Minibinder substitutions against a YokE-like PH domain

Target, a bacterial YokE-like PH domain-containing protein: MAFDYKNAPPEELKARYNAIAKEMGDDQFFTKKELNHLPHVLHDGEEVLAFTSGMMNNNTWLITLTDRRIIFLDKGLVYGLRQTAIDLDKVNAVSGETGIMFGNISIQDSAGSYQIRNVWKKTVMRFTNRVQEAIEARKSRFMRQPAAGKAAGPDDDVIAKLERLASLRDRGVLTDAEFAEQKARILAA

Starting binder, 64 residues: SDILTDEEFEELRDELLDRLFGPTGKIRDIAKKALDDNREEGYTEKQLEQGAEELKAMSPYMDD

A model of the two together, with the target as the first chain:
């Protein structure tokens, strides 16, 4: 079940963010205001997978990876929030390079690239790897979602097999015991 | 190789932290943790100095 960023009590939200930040190696000191705003930007059911802090155009930005997109947030000192996002389906490349303490992340789409500087060294590779994983996971889900609606192989035919099996029982071809046995075999396959 | 020993690292680290960030403080503690966390790969003297300077350049952004 997806975490409810929009309605979670503040303590649960903080614990969730702290867990993600610890995994990424980012202390959150650069982008606390942006992180507090993040729930307002997320869609219902959108899951945060990773985030990092970095510099773009001499401002600190929060860069958030979700199961759907990469979100860029900058809550400036004087004016309100700047935000943009790249759907994972539109990302052409993601890469990183590291220095002694900090490194850079590059994210490219069809319109150009985002160059994020001064990302913590540990976070550079952890975030870029997580982005690549999310892109692959989304491509697999997207490619299979239309095919999952059509029975292509034995395991992809589970719904069709269960419907036929139920029909056989309803018509008296199978006993209840035979139906239960075959249903279990189909679901276990 | 010119990788600092543990004793050399700790001595230079503390000297750099004191000079760049002061003898105490939250930002100093963040910088120390960052240098210590990267310890497993080892540092030359030049690398440790460069890393401390990178941390100093980012210090205006580290606490809030």
């Amino acid at each position: 079940m997806a975490f409810d960023y929009k309605n979670a009590p503040p303590e649960e939200l903080k614990a969730r963010y702290n867990a993600i930040a610890k995994e990424m190696g980012d202390d959150q000191f650069f982008t606390k205001k942006e992180l507090n705003h993040l729930p307002h930007v997320l869609h219902d059911g959108e899951e945060v997978l990773a985030f990092t802090s970095g510099m773009m155009n001499n401002n600190t930005w929060l860069i958030t990876l979700t199961d759907r997109r990469i979100i860029f947030l900058d809550k400036g000192l004087v004016y309100g929030l700047r935000q943009t996002a790249i759907d994972l389906d539109k990302v052409n490349a993601v890469s990183g390079e590291t220095g002694i303490m900090f490194g850079n992340i590059s994210i490219q789409d069809s319109a150009g690239s985002y160059q994020i500087r001064n990302v913590w060294k540990k976070t550079v590779m952890r975030f870029t790897n997580r982005v690549q994983e999310a892109i692959e996971a989304r491509k697999s889900r997207f490619m299979r979602q239309p095919a999952a609606g059509k029975a292509a192989g034995p395991d992809d035919d589970v719904i069709a097999k269960l419907e036929r099996l139920a029909s056989l029982r309803d018509r008296g071809v199978l006993t209840d015991a035979e139906f239960a046995e075959q249903k279990a075999r189909i679901l276990a396959a | 190789s010119d990788i600092l020993t543990d004793e050399e690292f700790e001595e230079l680290r503390d000297e750099l932290l004191d000079r760049l960030f002061g003898p105490t403080g939250k930002i100093r503690d963040i910088a120390k943790k960052a240098l210590d966390d990267n310890r497993e790969e080892g540092y030359t003297e030049k690398q440790l100095e460069q890393g401390a300077e990178e941390l100093k350049a980012m210090s205006p952004y580290m606490d809030d």

The site comprised target loop residues F29, F30, I100 and M101 and strand residues M55, T60, F102, N118 and W120, bordered by lysines and D27. The binder met this largely hydrophobic surface with helices 2 and 3 and its C-terminal loop. Nothing here was measured; all structures and outcomes were computed.

1. Scoring A34->T suggested much poorer binding to the target. In helix 2, A34 had rested against target W120; threonine kept that contact and also reached target M101. The added contact did not explain the loss, though a branched, polar side chain may have fitted badly there.

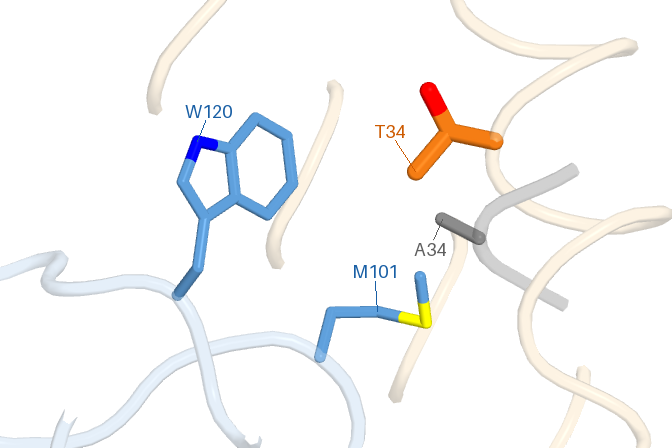
A34->T beside target M101 and W120, with the old side chain gray, the new one orange and target residues blue. Each close-up shows one of several predicted models, with close polar atoms joined by dashes; the discussion ignores those that don't recur across predictions.

2. Introducing M58->K gave a steep decline in predicted binding. In helix 3, M58 had nestled among target F30, M55, F102 and N118, whereas the variant could not be placed reliably. Burying a charge in that mostly nonpolar pocket was probably too costly.

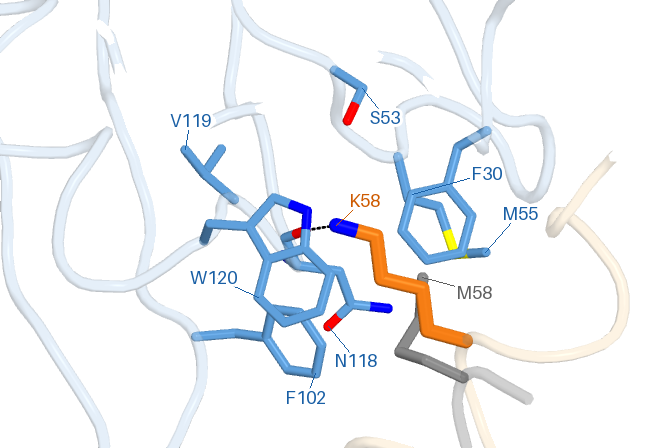
M58->K among target F30, M55, F102, N118 and W120.

3. The design with I30->K, E41->N and Y61->N was expected to bind far more weakly than the running best. In helix 2, I30 had touched target F29 and E41 had grazed target K121; in helix 3, Y61 had covered target M55 and T60. No dependable complex emerged. Lost hydrophobic surface was a plausible cause, but no single substitution could be blamed.

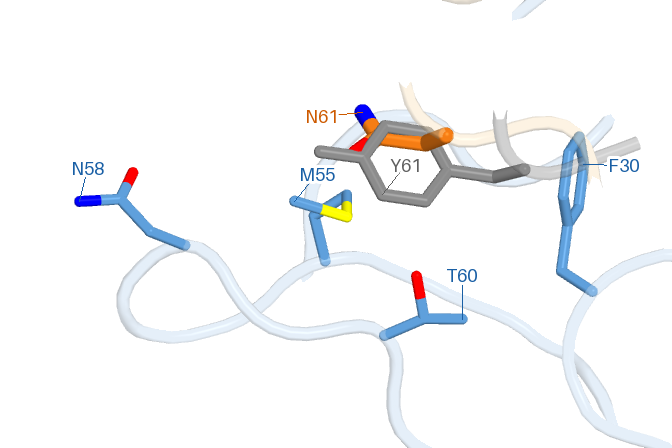
Y61->N near target F30, M55, N58 and T60.

4. For I30->V, E41->D and M62->L together, predicted affinity fell. The shorter V30 and D41 made no lasting contact with the target. In the loop, M62 had touched target F30 and W120, but leucine kept only W120. The binder shifted, drawing its M58 off target F30 and M55, and its Y61 off target M55.

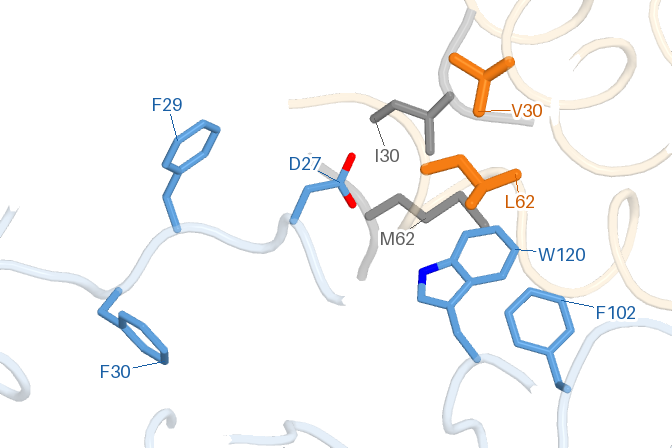
M62->L and I30->V near target F29, F30 and W120.

5. Scoring E54->W, L55->N and Y61->F, all in helix 3, suggested far poorer binding. E54 had lain against target I100, M101 and F102, hydrogen-bonding to the backbone of the latter two, while L55 had touched target M101, F102 and W120. The variant had no trustworthy placement. It gave up an acid, a hydrophobic side chain and the Y61 hydroxyl at once, so the causes stayed entangled.

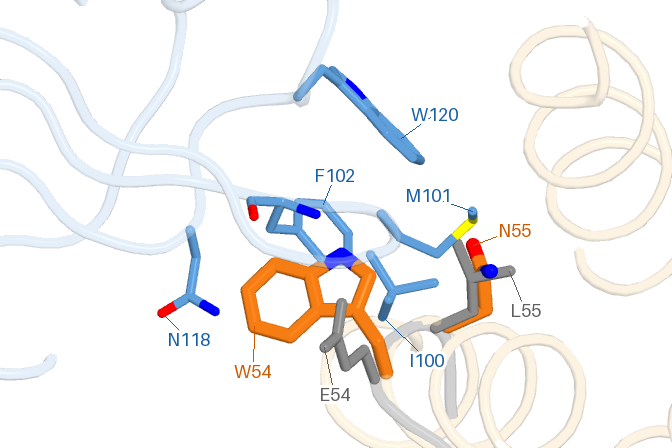
E54->W and L55->N laid onto the earlier pose, near target I100, M101, F102 and W120.

6. Introducing L55->M brought a decline in predicted binding. Methionine touched the same target M101, F102 and W120 as leucine, but binder Y61 lost target T60. The longer side chain may have disturbed how helix 3 sat.

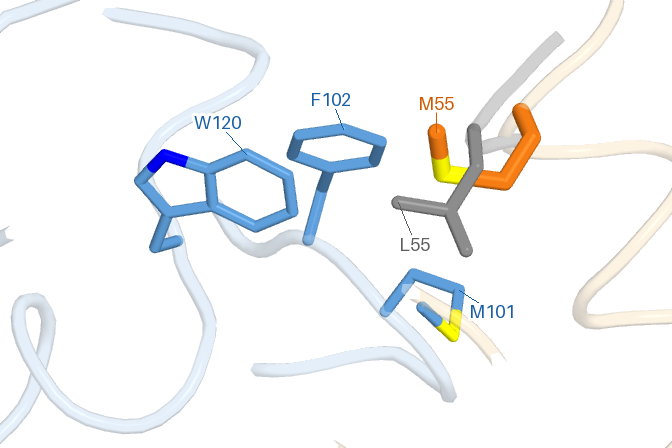
L55->M against target M101, F102 and W120.

7. The E49->I design was expected to bind about as tightly as the running best, and was not kept. Neither side chain at this helix 3 position engaged the target steadily. Binder M62 lost contact with target F30, at no evident cost.

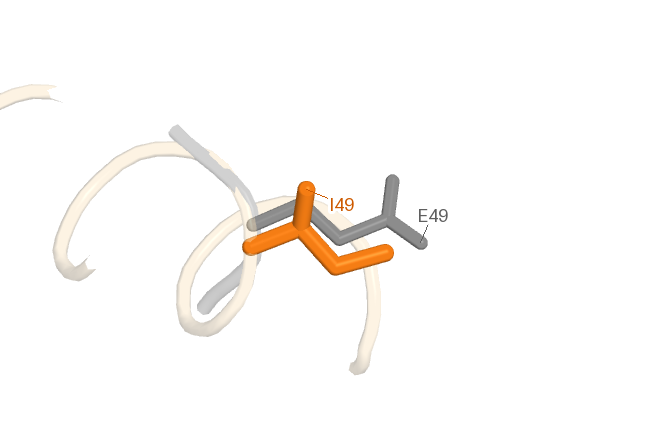
E49->I, with no target residue close enough to be drawn.

8. For N38->S, Q50->E and M58->V together, computed affinity fell. In helix 2, S38 kept the asparagine's contact with target M101; in helix 3, E50 only brushed target I100, which Q50 had lain against. V58 retained target F102 and N118 but lost F30 and M55, so the pocket was probably underfilled. A new hydrogen bond from binder E54 to the target I100 backbone did not compensate.

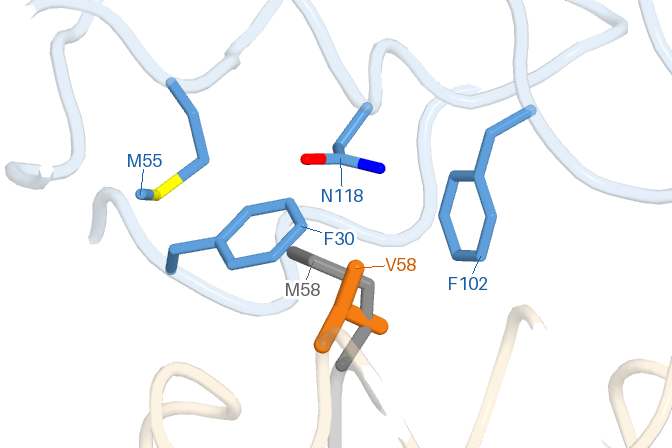
M58->V among target F30, M55, F102 and N118.

9. Scoring G51->K, M58->L and M62->W suggested much poorer binding, and the binder's position became uncertain. G51 in helix 3 had sat just within reach of target I100 and M101, perhaps leaving no room for lysine. Replacing both flexible methionines beside target F30 could also have spoiled the fit.

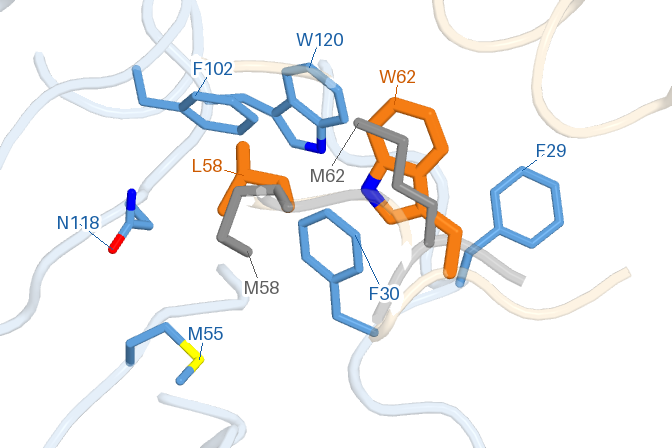
M58->L and M62->W laid onto the earlier pose, near target F30, M55, F102 and W120.

10. Introducing L55->V improved predicted binding, and this design became the running best. Valine kept target M101 and W120 but released F102. Binder N38 lost target M101, binder E54 lost target I100 and its hydrogen bond to target F102, and binder K33 approached the like-charged target K122. These changes did not explain the gain; given the methionine result, a compact side chain may simply have fitted better.

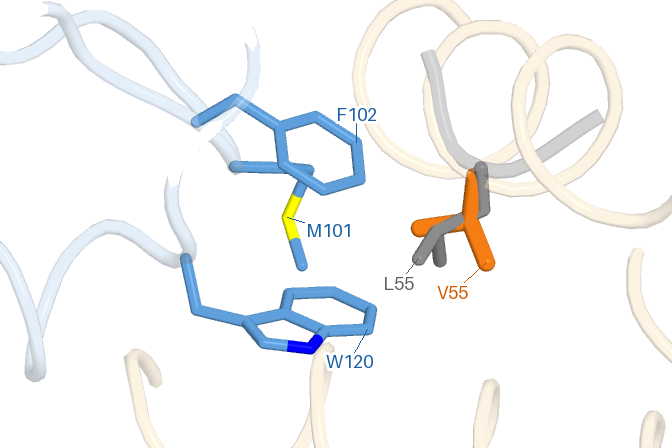
L55->V beside target M101, F102 and W120.

11. The design adding E45->K, Q50->T and D64->L was expected to bind more tightly, and all three were carried forward with V55. Position 45 in helix 3 stayed clear of the target, T50 kept the contact with target I100, and L64 skimmed target F29 and K32 where aspartate had found no steady partner. Binder D63 gained a backbone-to-backbone hydrogen bond with target F29 and a contact with target F30. Binder I30 gained target F29, while both I30 and M62 left target W120. A better-anchored tail may have helped, though no substitution was isolated.

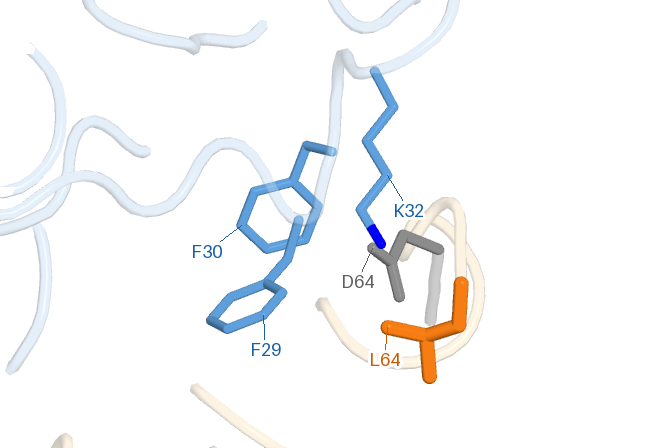
D64->L near target F29, F30 and K32.

12. For V55->I, Y61->E and M62->R together, predicted affinity fell sharply. I55 added target F102 to valine's M101 contact. E61 abandoned target F30, M55 and T60 and only grazed target L77. R62 traded methionine's nonpolar contact with target F30 for a hydrogen bond to its backbone and salt bridges with target E34 and D74. The binder shifted, breaking its D37 salt bridge to target K122 and its N38 hydrogen bond to target I100. The new charge pairs apparently could not replace the original fit.

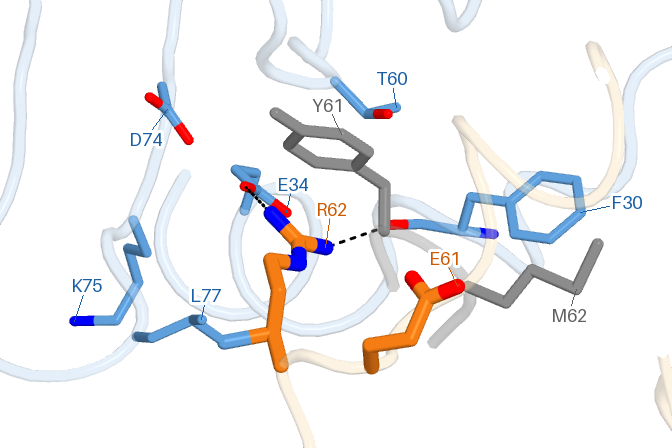
M62->R and Y61->E, with the old binder laid onto the new pose, near target F30, E34, T60, D74 and L77.

13. Scoring M62->Y suggested far poorer binding. Tyrosine kept target F30 and added W120, but binder Y61 lost target F30, and the hydrogen bonds from binder D63 to target F29 and binder N38 to target I100 disappeared. The rigid ring probably pushed the tail out of place.

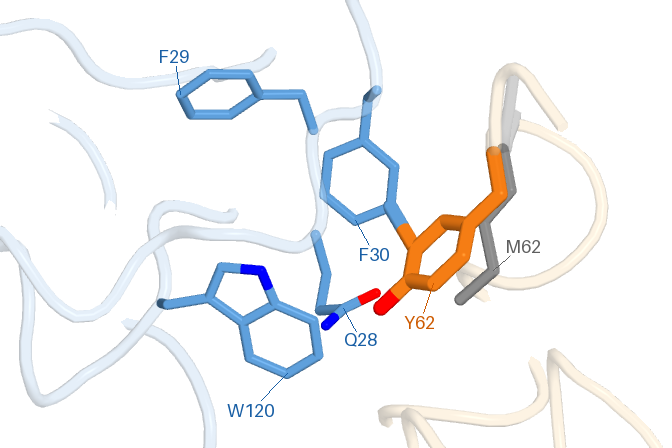
M62->Y near target F29, F30 and W120.

14. Introducing D37->R in helix 2 gave no appreciable shift in predicted binding, so D37 stayed. Aspartate had formed a salt bridge with target K122. Arginine still touched K122 but paired with target D27 and hydrogen-bonded to the target G25 backbone. Binder K33 also left target K122 for D27, and binder D63 paired with target K33. With both charges available on this rim, one arrangement seemed as good as the other.

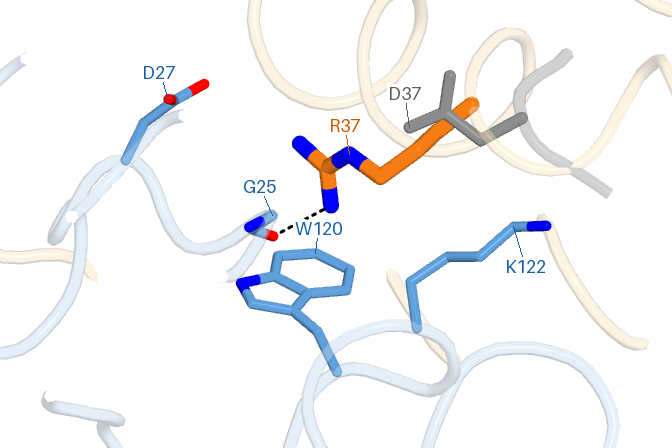
D37->R near target G25, D27 and K122.

15. The E54->Y design was expected to bind far more weakly than the running best. E54 had hydrogen-bonded to the target M101 backbone while lying against target M101 and F102; with tyrosine, no credible complex formed. The ring presumably could not reproduce the carboxylate's hydrogen bond in that space.

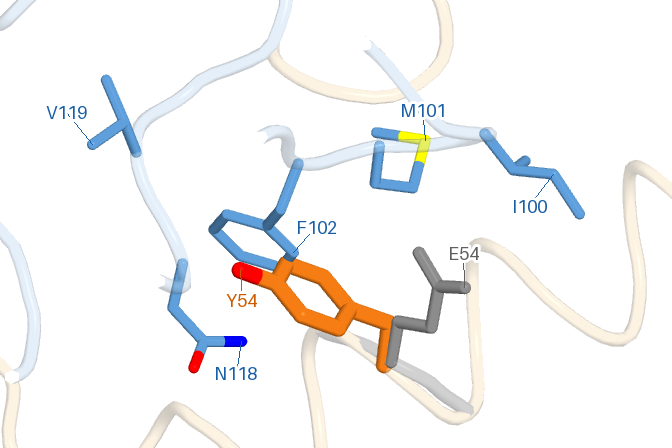
E54->Y laid onto the earlier pose, near target I100, M101 and F102.

16. For E54->S, predicted affinity dropped steeply, and the binder could not be located with certainty. Serine was probably too short to reach the target M101 backbone. Since both a large and a small replacement fared badly, bulk alone seemed an insufficient explanation.

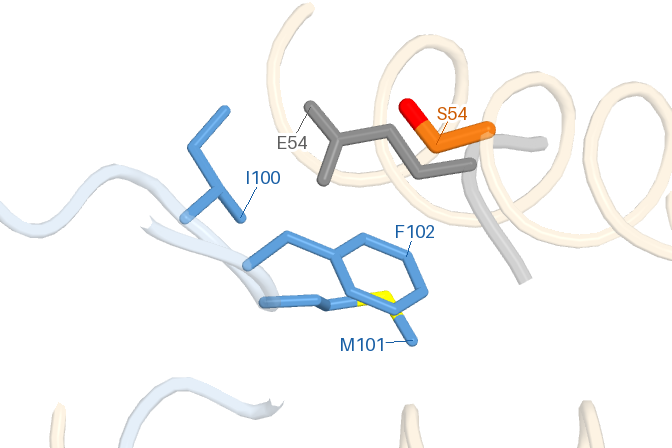
E54->S beside target I100, M101 and F102.

17. Scoring L35->V, N38->M and E54->L suggested much poorer binding, with no reliable placement. In helix 2, L35 had touched target M101 and N38 had hydrogen-bonded to the target I100 backbone. Neither M38 nor L54 could offer a comparable side-chain hydrogen bond. Losing E54 might have sufficed, but the effects were not separated.

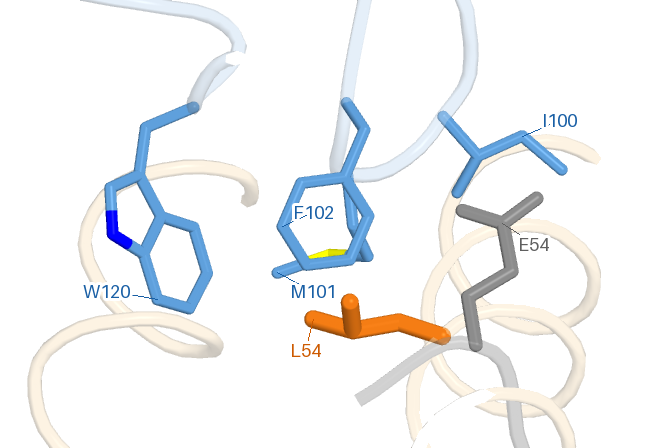
E54->L laid onto the earlier pose, near target I100, M101, F102 and W120.

The overall best was design 11, carrying E45->K, Q50->T, L55->V and D64->L. Its interface was modelled with confidence, and it was predicted to bind far better than the start.

Final binder: SDILTDEEFEELRDELLDRLFGPTGKIRDIAKKALDDNREEGYTKKQLETGAEEVKAMSPYMDL

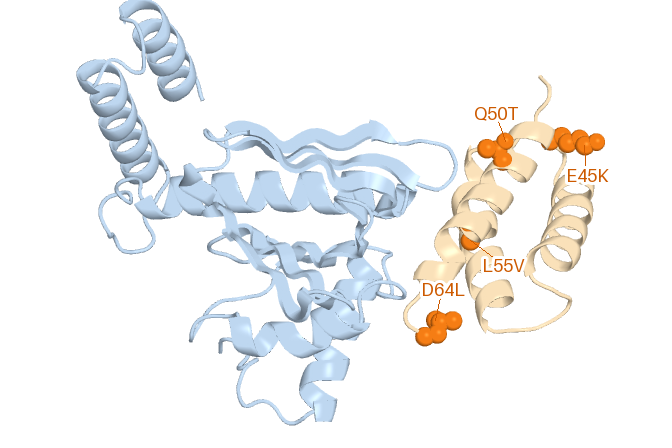
The final complex, with the target pale blue, the binder pale orange and side chains that differ from the start as orange spheres.

The predictions favored a binder with glutamate at 54, hydrogen-bonded to the backbone of the target's M101 loop, and methionine at 58, filling the pocket of target F30, M55, F102 and N118. Around these they favored compact nonpolar residues, A34 against target W120 and V55 against target M101, and a flexible M62 on target F30, with the D63 backbone paired to target F29. Binder I30, L35, N38 and Y61 also carried contacts, though they were changed only in combination. Binder position 37 tolerated either charge, and position 49 accepted isoleucine. The changes to avoid were replacing E54, putting a charge at 58, threonine at 34, methionine at 55 or a bulky ring at 62, even where the new side chain added contacts.